# A nanobody against a Microviridae nonstructural protein

The target was a nonstructural protein, or possibly one domain of it, from an unclassified member of the Microviridae, a family of small DNA phages.

Target sequence: MEPQRKGIYAVRDLVADYILSGLIMENTDAPAIRAFHDALANPQSMLAQHPKDYVLLDLGEINLDTGVIIGATPIIIATGSSWLEQKERAEL

The binder was a nanobody, with three variable loops, CDR1 to CDR3, on a supporting framework.

Starting nanobody: DVQLQESGGGSVQAGGSLTLSCTASGLDFSRDAMGWYRQAPGKERELIATIDDNGTASYKDSVQGRFIITRDNTGDNTKSTVTLQMNRLKPEDTAVYYCNTLPGYPDDKTWGQGTRVTVSS

Co-folded model of the target and the binder:
Amino acid sequence: MEPQRKGIYAVRDLVADYILSGLIMENTDAPAIRAFHDALANPQSMLAQHPKDYVLLDLGEINLDTGVIIGATPIIIATGSSWLEQKERAEL
Amino acid sequence: DVQLQESGGGSVQAGGSLTLSCTASGLDFSRDAMGWYRQAPGKERELIATIDDNGTASYKDSVQGRFIITRDNTGDNTKSTVTLQMNRLKPEDTAVYYCNTLPGYPDDKTWGQGTRVTVSS
Repeated sequence: MEPQRKGIYAVRDLVADYILSGLIMENTDAPAIRAFHDALANPQSMLAQHPKDYVLLDLGEINLDTGVIIGATPIIIATGSSWLEQKERAEL
Repeated sequence: DVQLQESGGGSVQAGGSLTLSCTASGLDFSRDAMGWYRQAPGKERELIATIDDNGTASYKDSVQGRFIITRDNTGDNTKSTVTLQMNRLKPEDTAVYYCNTLPGYPDDKTWGQGTRVTVSS
């Protein structure tokens, strides 16, 4: 009902210890996680070469009507290591 | 099949403490990042605390400084546990609490029944 607000997400490189350029805006965690997983699965992406080095963070949200950003302490919502483990368990 | 089980919920007065526990049936999740989620009536389930396989934790601002997630990966294959210590509880913490991987499995069957926490003022 409130299409004017989106979550703000980013990928953190755990080895380089910084946030990759480019924020991700999605309505909810689910599509952000899907985009992250798609990048991990894409052999042409940097993430696919070292999946365990990357995590997806939730950073807050933006109101697209006003431009107001409500930032939050970053929380990890997905990890490359768990993505690999879950793929190995796909037969379960 | 993987099935997660939560315990430790109950009723407490505001300012009180509770400790929740999370175990898995038939699966060792010591190599997974794990999370605690909560769902208040009429709201969607939200992730509030995470812990990776190295023990590094992160938290939503609403619980930062009050909740502590920990894990014990040193037991045998059937006894790995993840724990949420909840301190200085507030009425707004009232919810059913769930644990799962990060992100949680998409199959509804892996989610447990949750453990209910009720905080009265």

The site centred on a hydrophobic target strand, Ile75 to Thr79, and the following helix, which carried Ser82, Glu85, Gln86 and Arg89. Numbering runs sequentially along each chain and follows no antibody scheme.

All structures and binding outcomes here came from computational prediction, and none was measured experimentally. Each mutant was made from the running best, initially the starting nanobody, and compared with it.

## Arg31 to Lys and Ser58 to Glu

Binder Arg31, in CDR1, had no stable contact, while Ser58, in CDR2, lay against target Ile75 and hydrogen-bonded to the Ile76 backbone. The pair was predicted to be very harmful. No reliable binding geometry emerged. A longer, charged side chain may have fitted poorly beside the hydrophobic strand, though neither mutation was tested alone.

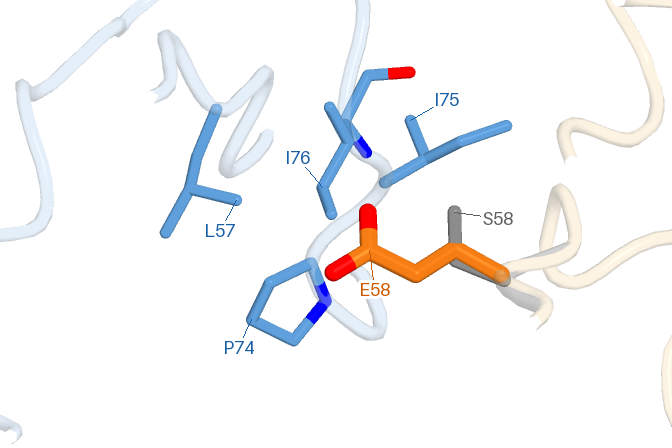
Ser58 to Glu, overlaid on the earlier pose near target Pro74, Ile75 and Ile76, with the old side chain gray, the new one orange and target residues blue. These views use one predicted model apiece and draw its polar contacts as dashes; only those that persist from model to model count as bonds in the text.

## Phe29 to Tyr and Asp107 to Glu

Binder Phe29, in CDR1, only grazed target Arg89, and Asp107, in CDR3, had no lasting partner. This mutant scored above the starting design and became the running best.

Tyr29 packed against Arg89, while Glu107 brushed target Arg34 and His37. Binder Thr50 gained a hydrogen bond to the target Ile76 backbone, and the backbone bond to target Gln86 passed from binder Pro103 to Leu102 and Tyr105. Aromatic rings pair well with arginine, but the gain could also have come from these wider adjustments.

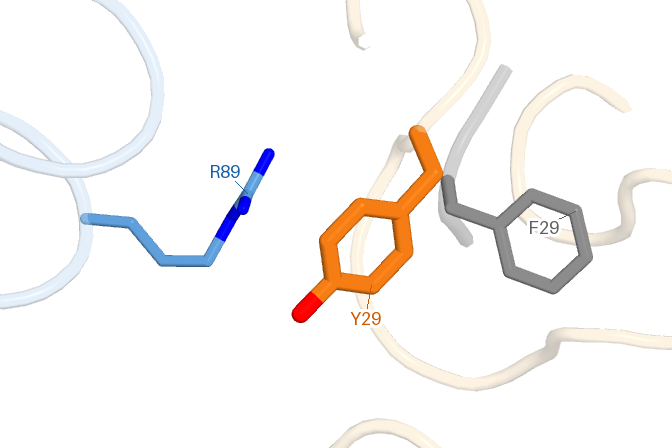
Phe29 to Tyr beside target Arg89.

## Asp32 to Phe and Thr101 to Gly

Binder Asp32, in CDR1, formed a salt bridge with target Arg89 but sat near the like-charged Glu85. Thr101, in CDR3, lightly touched target Gln86. The mutations were predicted to be harmless, with no clear gain, and were not kept.

Phe32 spread across target Ser82, Glu85, Gln86 and Arg89, and Gly101 made no stable contact. Binder Tyr29 lost its packing, and both CDR3 backbone bonds to Gln86 disappeared. Broad ring contact and relief of charge repulsion may have offset the lost interactions.

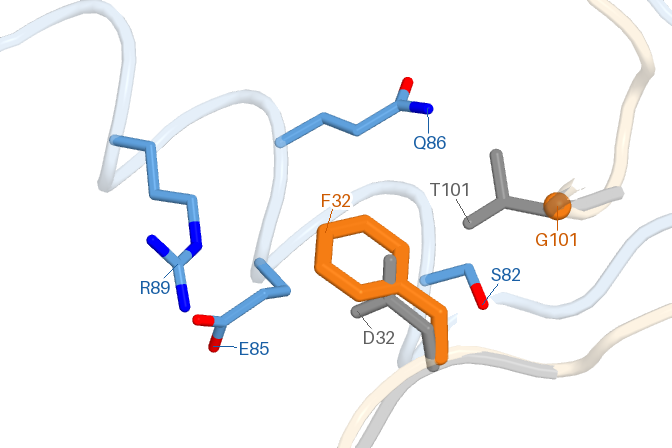
Asp32 to Phe and Thr101 to Gly, with target Ser82, Glu85, Gln86 and Arg89.

## Tyr29 to Trp and Ala33 to Thr

In CDR1, Tyr29 rested on target Arg89, and Ala33 made a backbone hydrogen bond to target Ser82. The mutant scored far below the running best.

Trp29 found no steady partner, Thr33 merely skimmed Ser82, and binder Thr50 and Ser58 lost their bonds to the target Ile76 backbone. Added bulk in CDR1 may have disturbed the fit as far away as the strand.

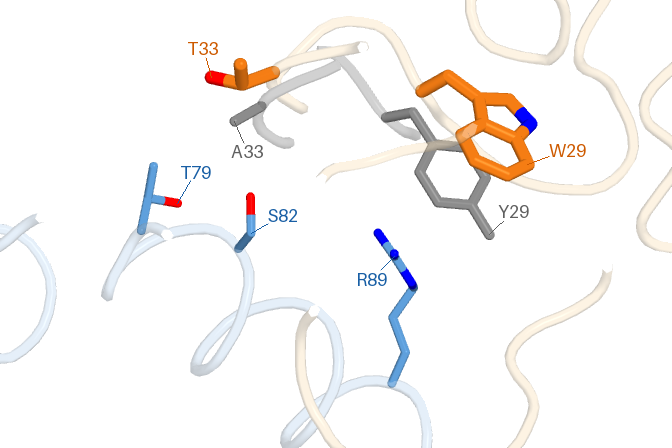
Ala33 to Thr and Tyr29 to Trp, with target Thr79, Ser82 and Arg89.

## Asp32 to Ser and Ser58 to Phe

Binder Asp32 paired with target Arg89 on the helix, while Ser58 met target Ile75 and Ile76 on the strand. Prediction marked their replacement as severely harmful, and gave no dependable pose. Serine offered neither a charge nor a broad surface at position 32, and a ring at 58 may have crowded the strand.

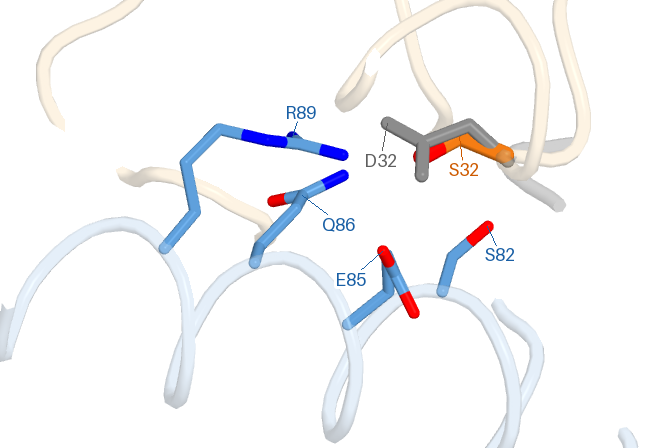
Asp32 to Ser, overlaid on the earlier pose, with target Ser82, Glu85, Gln86 and Arg89.

## Asp28 to Gln and Tyr105 to Leu

Binder Asp28, in CDR1, was in slight contact with target Arg89. Tyr105, in CDR3, bonded through its backbone to target Gln86 and packed on Lys87 and Ala90. The resulting design scored far below the running best.

Yet Gln28 gained packing and a backbone bond to Arg89, and Leu105 kept the Gln86 bond while packing on Gln86 and Lys87. These contacts did not explain so large a drop.

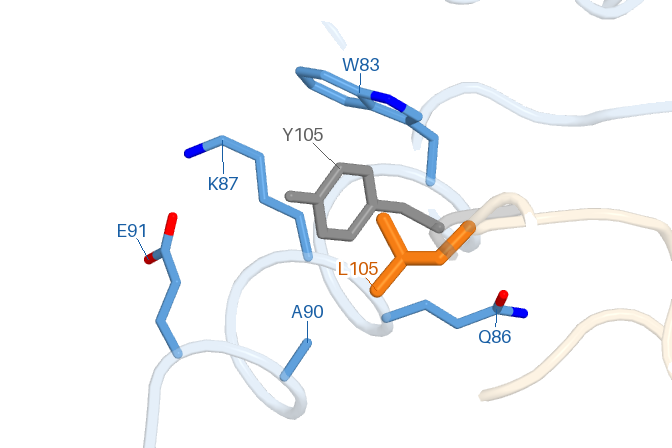
Tyr105 to Leu among target Trp83, Gln86, Lys87, Ala90 and Glu91.

## Tyr29 to Glu and Asp32 to Thr

Both binder residues engaged target Arg89, Tyr29 by packing and Asp32 by charge. Changing them together was predicted to be highly harmful. The nanobody could not be placed with confidence, suggesting that an acid at position 29 did not make up for losing both the ring and the original salt bridge.

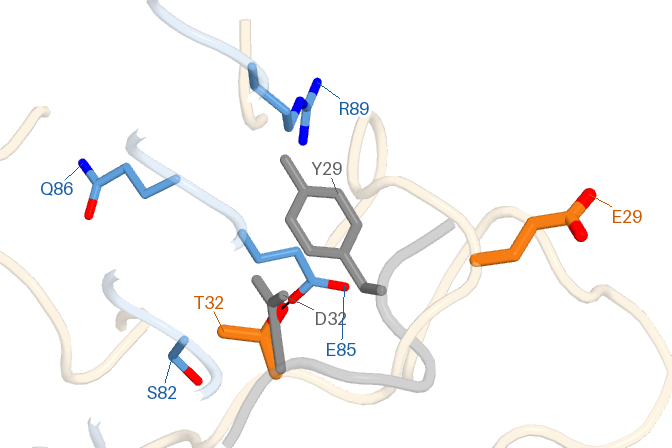
Asp32 to Thr and Tyr29 to Glu, with target Ser82, Glu85, Gln86 and Arg89.

## Tyr29 to His and Leu102 to Phe

Binder Tyr29 lay on target Arg89. Leu102, in CDR3, packed on target Ile76 and Ile77 and made a backbone bond to Gln86. This combination scored far lower than the running best, with no credible pose. A rigid phenyl ring may not have fitted leucine's space, and histidine may have been a poorer partner for arginine.

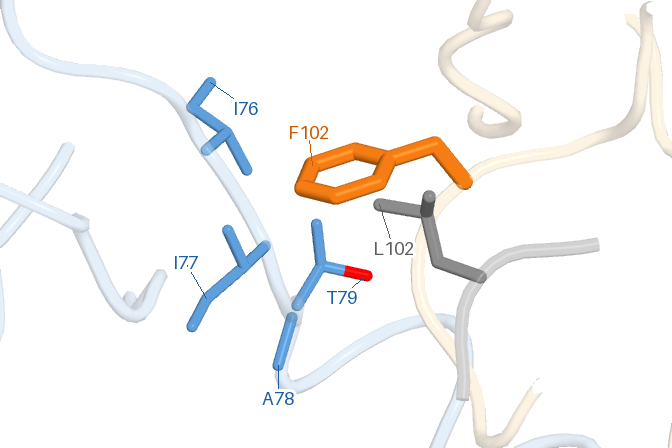
Leu102 to Phe beside target Ile76, Ile77, Ala78 and Thr79.

## Asp32 to Arg and Asp53 to Val

Binder Asp32 held its salt bridge to target Arg89, whereas Asp53, in CDR2, only brushed target Ser81. The predicted effect was strongly harmful, and the docking was uncertain. Arg32 would have brought a positive charge close to Arg89, a plausible cause, although the valine could have contributed.

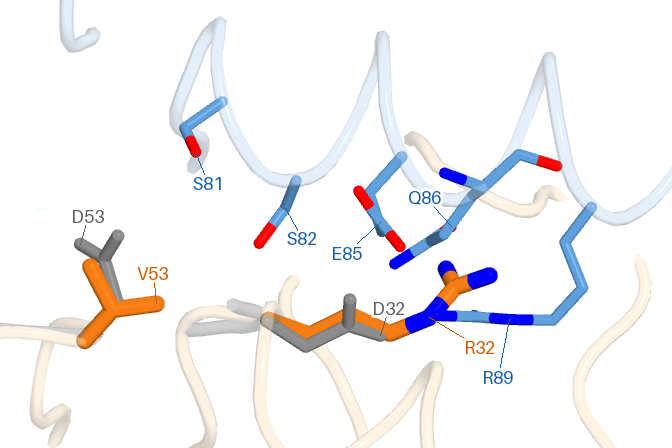
Asp32 to Arg and Asp53 to Val, overlaid on the earlier pose, with target Ser81, Ser82, Glu85, Gln86 and Arg89.

## Leu27 to Glu and Pro103 to Gln

Binder Leu27, in CDR1, packed against target Arg89, and Pro103, in CDR3, against Ile33 on another target helix. The mutant scored below the running best.

Glu27 formed a salt bridge with Arg89, and Gln103 hydrogen-bonded to it while packing on target Ser82 and Gln86. However, binder Tyr29 left Arg89, and Leu102 and Tyr105 lost their bonds to Gln86. Without the proline, CDR3 may have rearranged at a cost the new polar contacts did not repay.

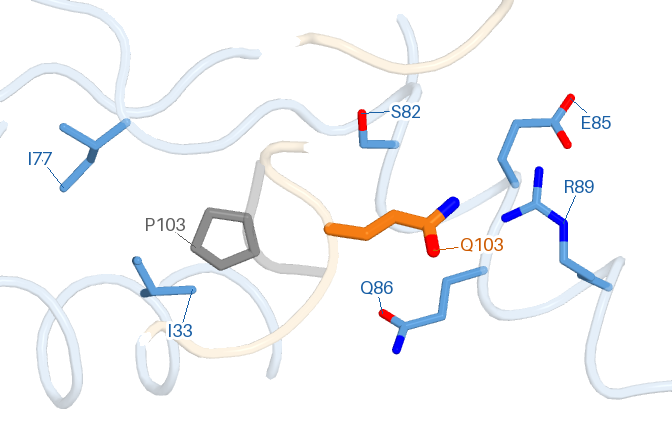
Pro103 to Gln, with target Ile33, Ser82, Gln86 and Arg89.

## Asn54 to Asp and Gly104 to Ile

Binder Asn54, in CDR2, had no persistent contact, and Gly104, in CDR3, lay just within reach of target His37, Trp83 and Gln86. Together the mutations were predicted to be very harmful.

The pose shifted, neither new residue held the target, and binder Tyr105 lost its contacts with target Gln86, Lys87 and Ala90. Glycine's small size or backbone freedom probably helped the loop settle there.

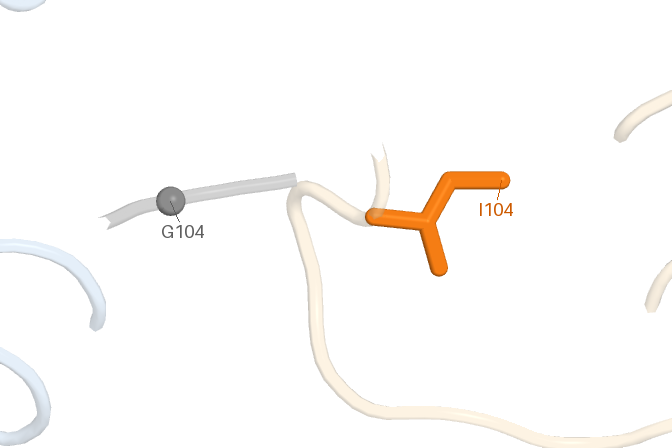
Gly104 to Ile, with the old binder overlaid on the new pose and no target residue near enough to draw.

## Asp32 to Gln and Thr50 to Tyr

Binder Asp32 paired with target Arg89, and Thr50, in CDR2, packed on target Ile75 and bonded to the Ile76 backbone. The mutant fell far below the running best in score, and its placement was unreliable. Tyrosine may have been too large for so close an approach to the strand, while glutamine removed the charge pairing.

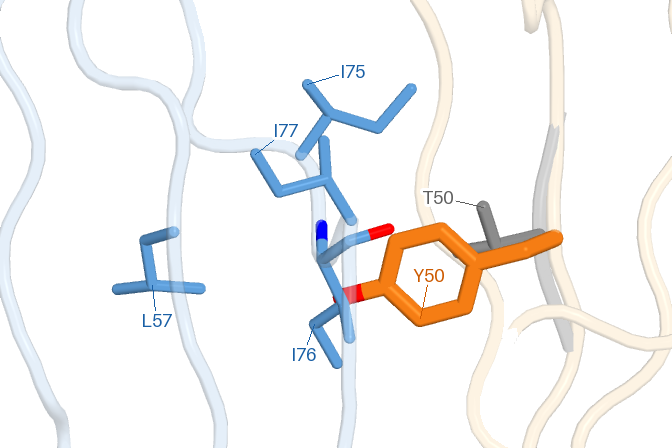
Thr50 to Tyr, overlaid on the earlier pose near target Ile75, Ile76 and Ile77.

## Leu27 to Trp and Tyr59 to Ser

Binder Leu27 leaned on target Arg89, and Tyr59, in CDR2, skimmed target Thr73, Pro74 and Ile75. This mutant scored about level with the running best and was not carried forward.

Trp27 still packed on Arg89, and Ser59 still grazed Thr73 and Ile75. Both positions apparently had some latitude in side-chain size.

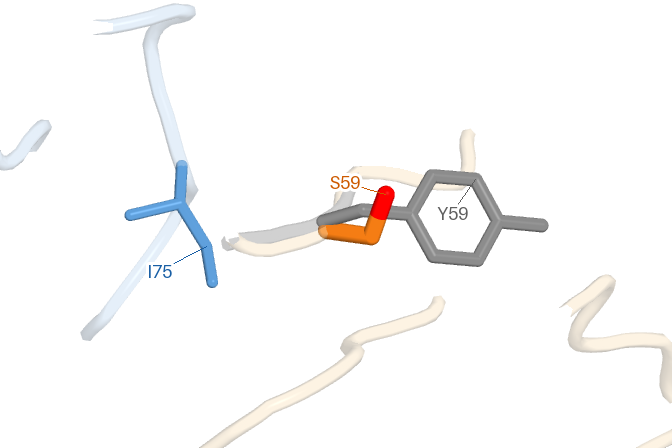
Tyr59 to Ser beside target Ile75.

## Asp32 to Arg and Ser58 to Val

Binder Asp32 faced target Arg89, and Ser58 hydrogen-bonded to the target Ile76 backbone beside Ile75. The two mutations were predicted to be severely harmful, leaving no trustworthy pose. Repulsion from Arg89 was again a possible cause, as was the loss of serine's small, polar side chain against the strand.

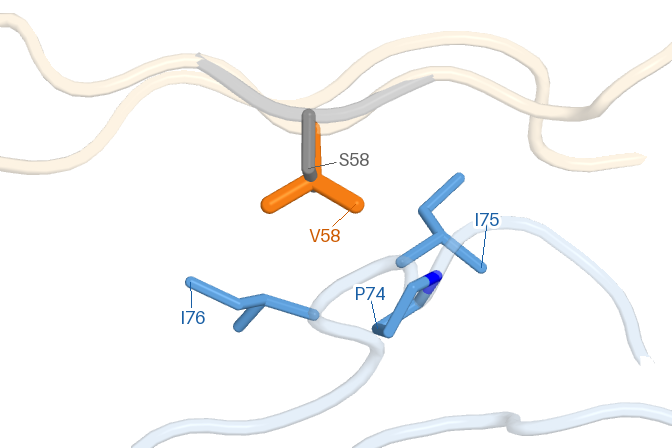
Ser58 to Val, overlaid on the earlier pose near target Pro74, Ile75 and Ile76.

## Asp52 to Leu and Thr56 to Arg

Neither of these CDR2 residues made a stable contact with the target. Their replacement was predicted to be helpful, and the mutant became the running best.

Leu52 packed on target Ile76, and binder Thr50 moved its packing from Ile75 to Ile76. Binder Leu102 added contact with target Ala78, Asp61 packed on target Thr73, and Asp32 no longer sat close to target Glu85. Arg56 lay near target Arg12, an unpromising pairing of like charges. Better hydrophobic cover of Ile76 was thus the likelier benefit, though the leucine was not tested alone.

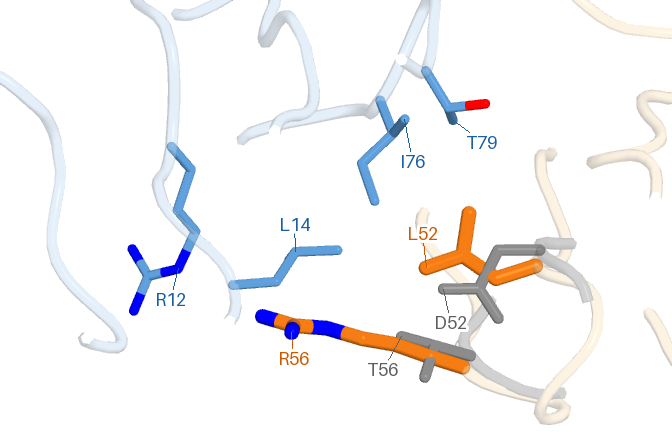
Asp52 to Leu and Thr56 to Arg, with target Arg12, Leu14, Ile76 and Thr79.

## Leu102 to Val and Pro103 to Ala

Binder Leu102 now covered target Ile76, Ile77 and Ala78 and bonded to Gln86 through its backbone, while Pro103 rested on target Ile33. The mutant scored far below the new running best.

Val102 barely reached the strand, Ala103 packed on target Ser82 and Gln86, and binder Asp32 lost a hydrogen bond to Gln86. Farther along CDR3, Tyr105 and Pro106 found new contacts. Those evidently did not replace leucine's reach and proline's rigidity.

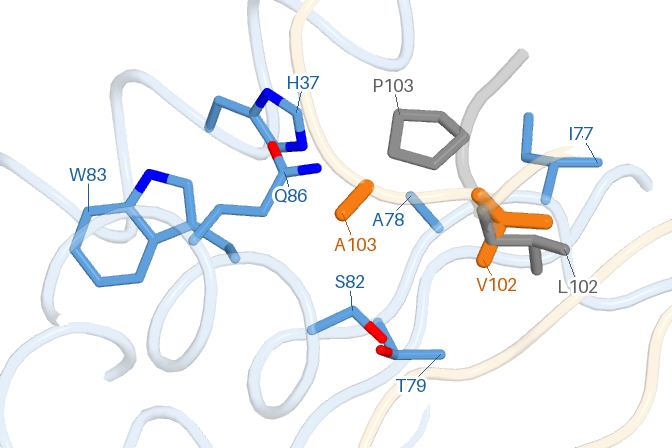
Leu102 to Val and Pro103 to Ala, with target Ile77, Ala78, Thr79, Ser82 and Gln86.

## Tyr29 to Thr and Ser58 to Leu

Binder Tyr29 packed on target Arg89, and Ser58 touched target Ile75 and bonded to the Ile76 backbone. This pair was predicted to be harmful.

Thr29 made no lasting contact. Leu58 packed on both isoleucines but lacked the hydrogen bond. A larger residue could therefore be accommodated at 58, but its packing seemingly did not make up for losing both that bond and the tyrosine contact.

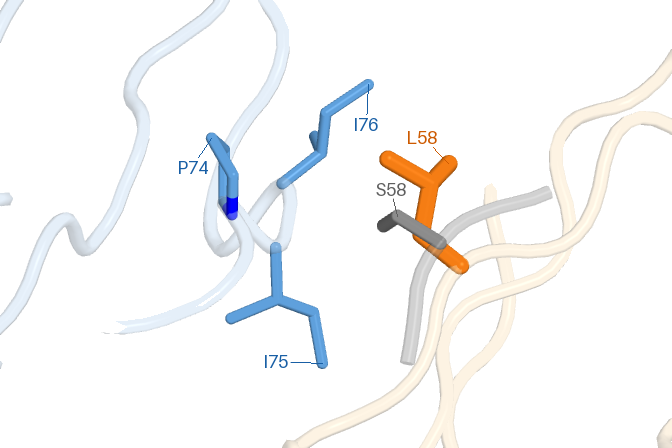
Ser58 to Leu beside target Pro74, Ile75 and Ile76.

## The final design and what the target favors

The best design carried Phe29 to Tyr, Asp107 to Glu, Asp52 to Leu and Thr56 to Arg. It scored far above the start, and its predicted interface was moderately confident.

Final nanobody: DVQLQESGGGSVQAGGSLTLSCTASGLDYSRDAMGWYRQAPGKERELIATILDNGRASYKDSVQGRFIITRDNTGDNTKSTVTLQMNRLKPEDTAVYYCNTLPGYPEDKTWGQGTRVTVSS

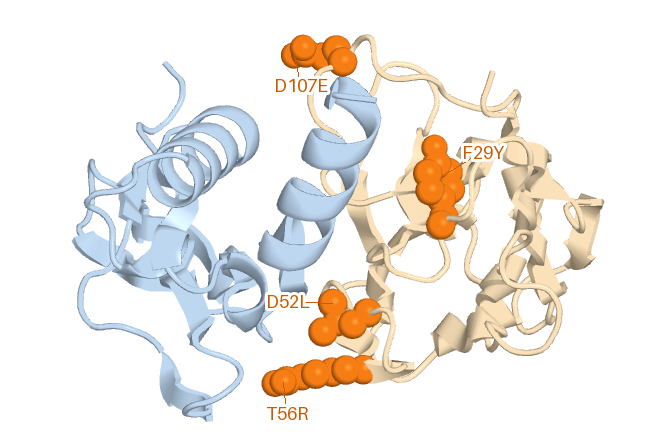
The final complex, with the target pale blue, the binder pale orange and side chains that differ from the start as orange spheres.

Because mutations came in pairs, preferences at single positions remain inferences. Along the target strand from Ile75 to Ala78, the predictions favored aliphatic packing from binder Leu47, Leu52 and Leu102, with small hydroxyl-bearing residues at 50 and 58 bonding to the Ile76 backbone. In the binder framework, Asp61 hydrogen-bonded to target Thr73, and Lys60 formed a salt bridge with target Asp58.

On the helix, they favored surrounding target Arg89 with a hydrophobic residue at binder position 27, tyrosine at 29 and aspartate at 32, where phenylalanine was also tolerated in one pairing. Backbone bonds from binder Ala33 and Leu102 held target Ser82 and Gln86, and binder Pro103 covered target Ile33.

The predictions argued against added bulk at binder positions 33, 50, 58 and 104, arginine or neutral polar residues at 32, and replacing Tyr29, Leu102 or Pro103. They favored new hydrophobic contact with the strand that left the existing hydrogen bonds in place.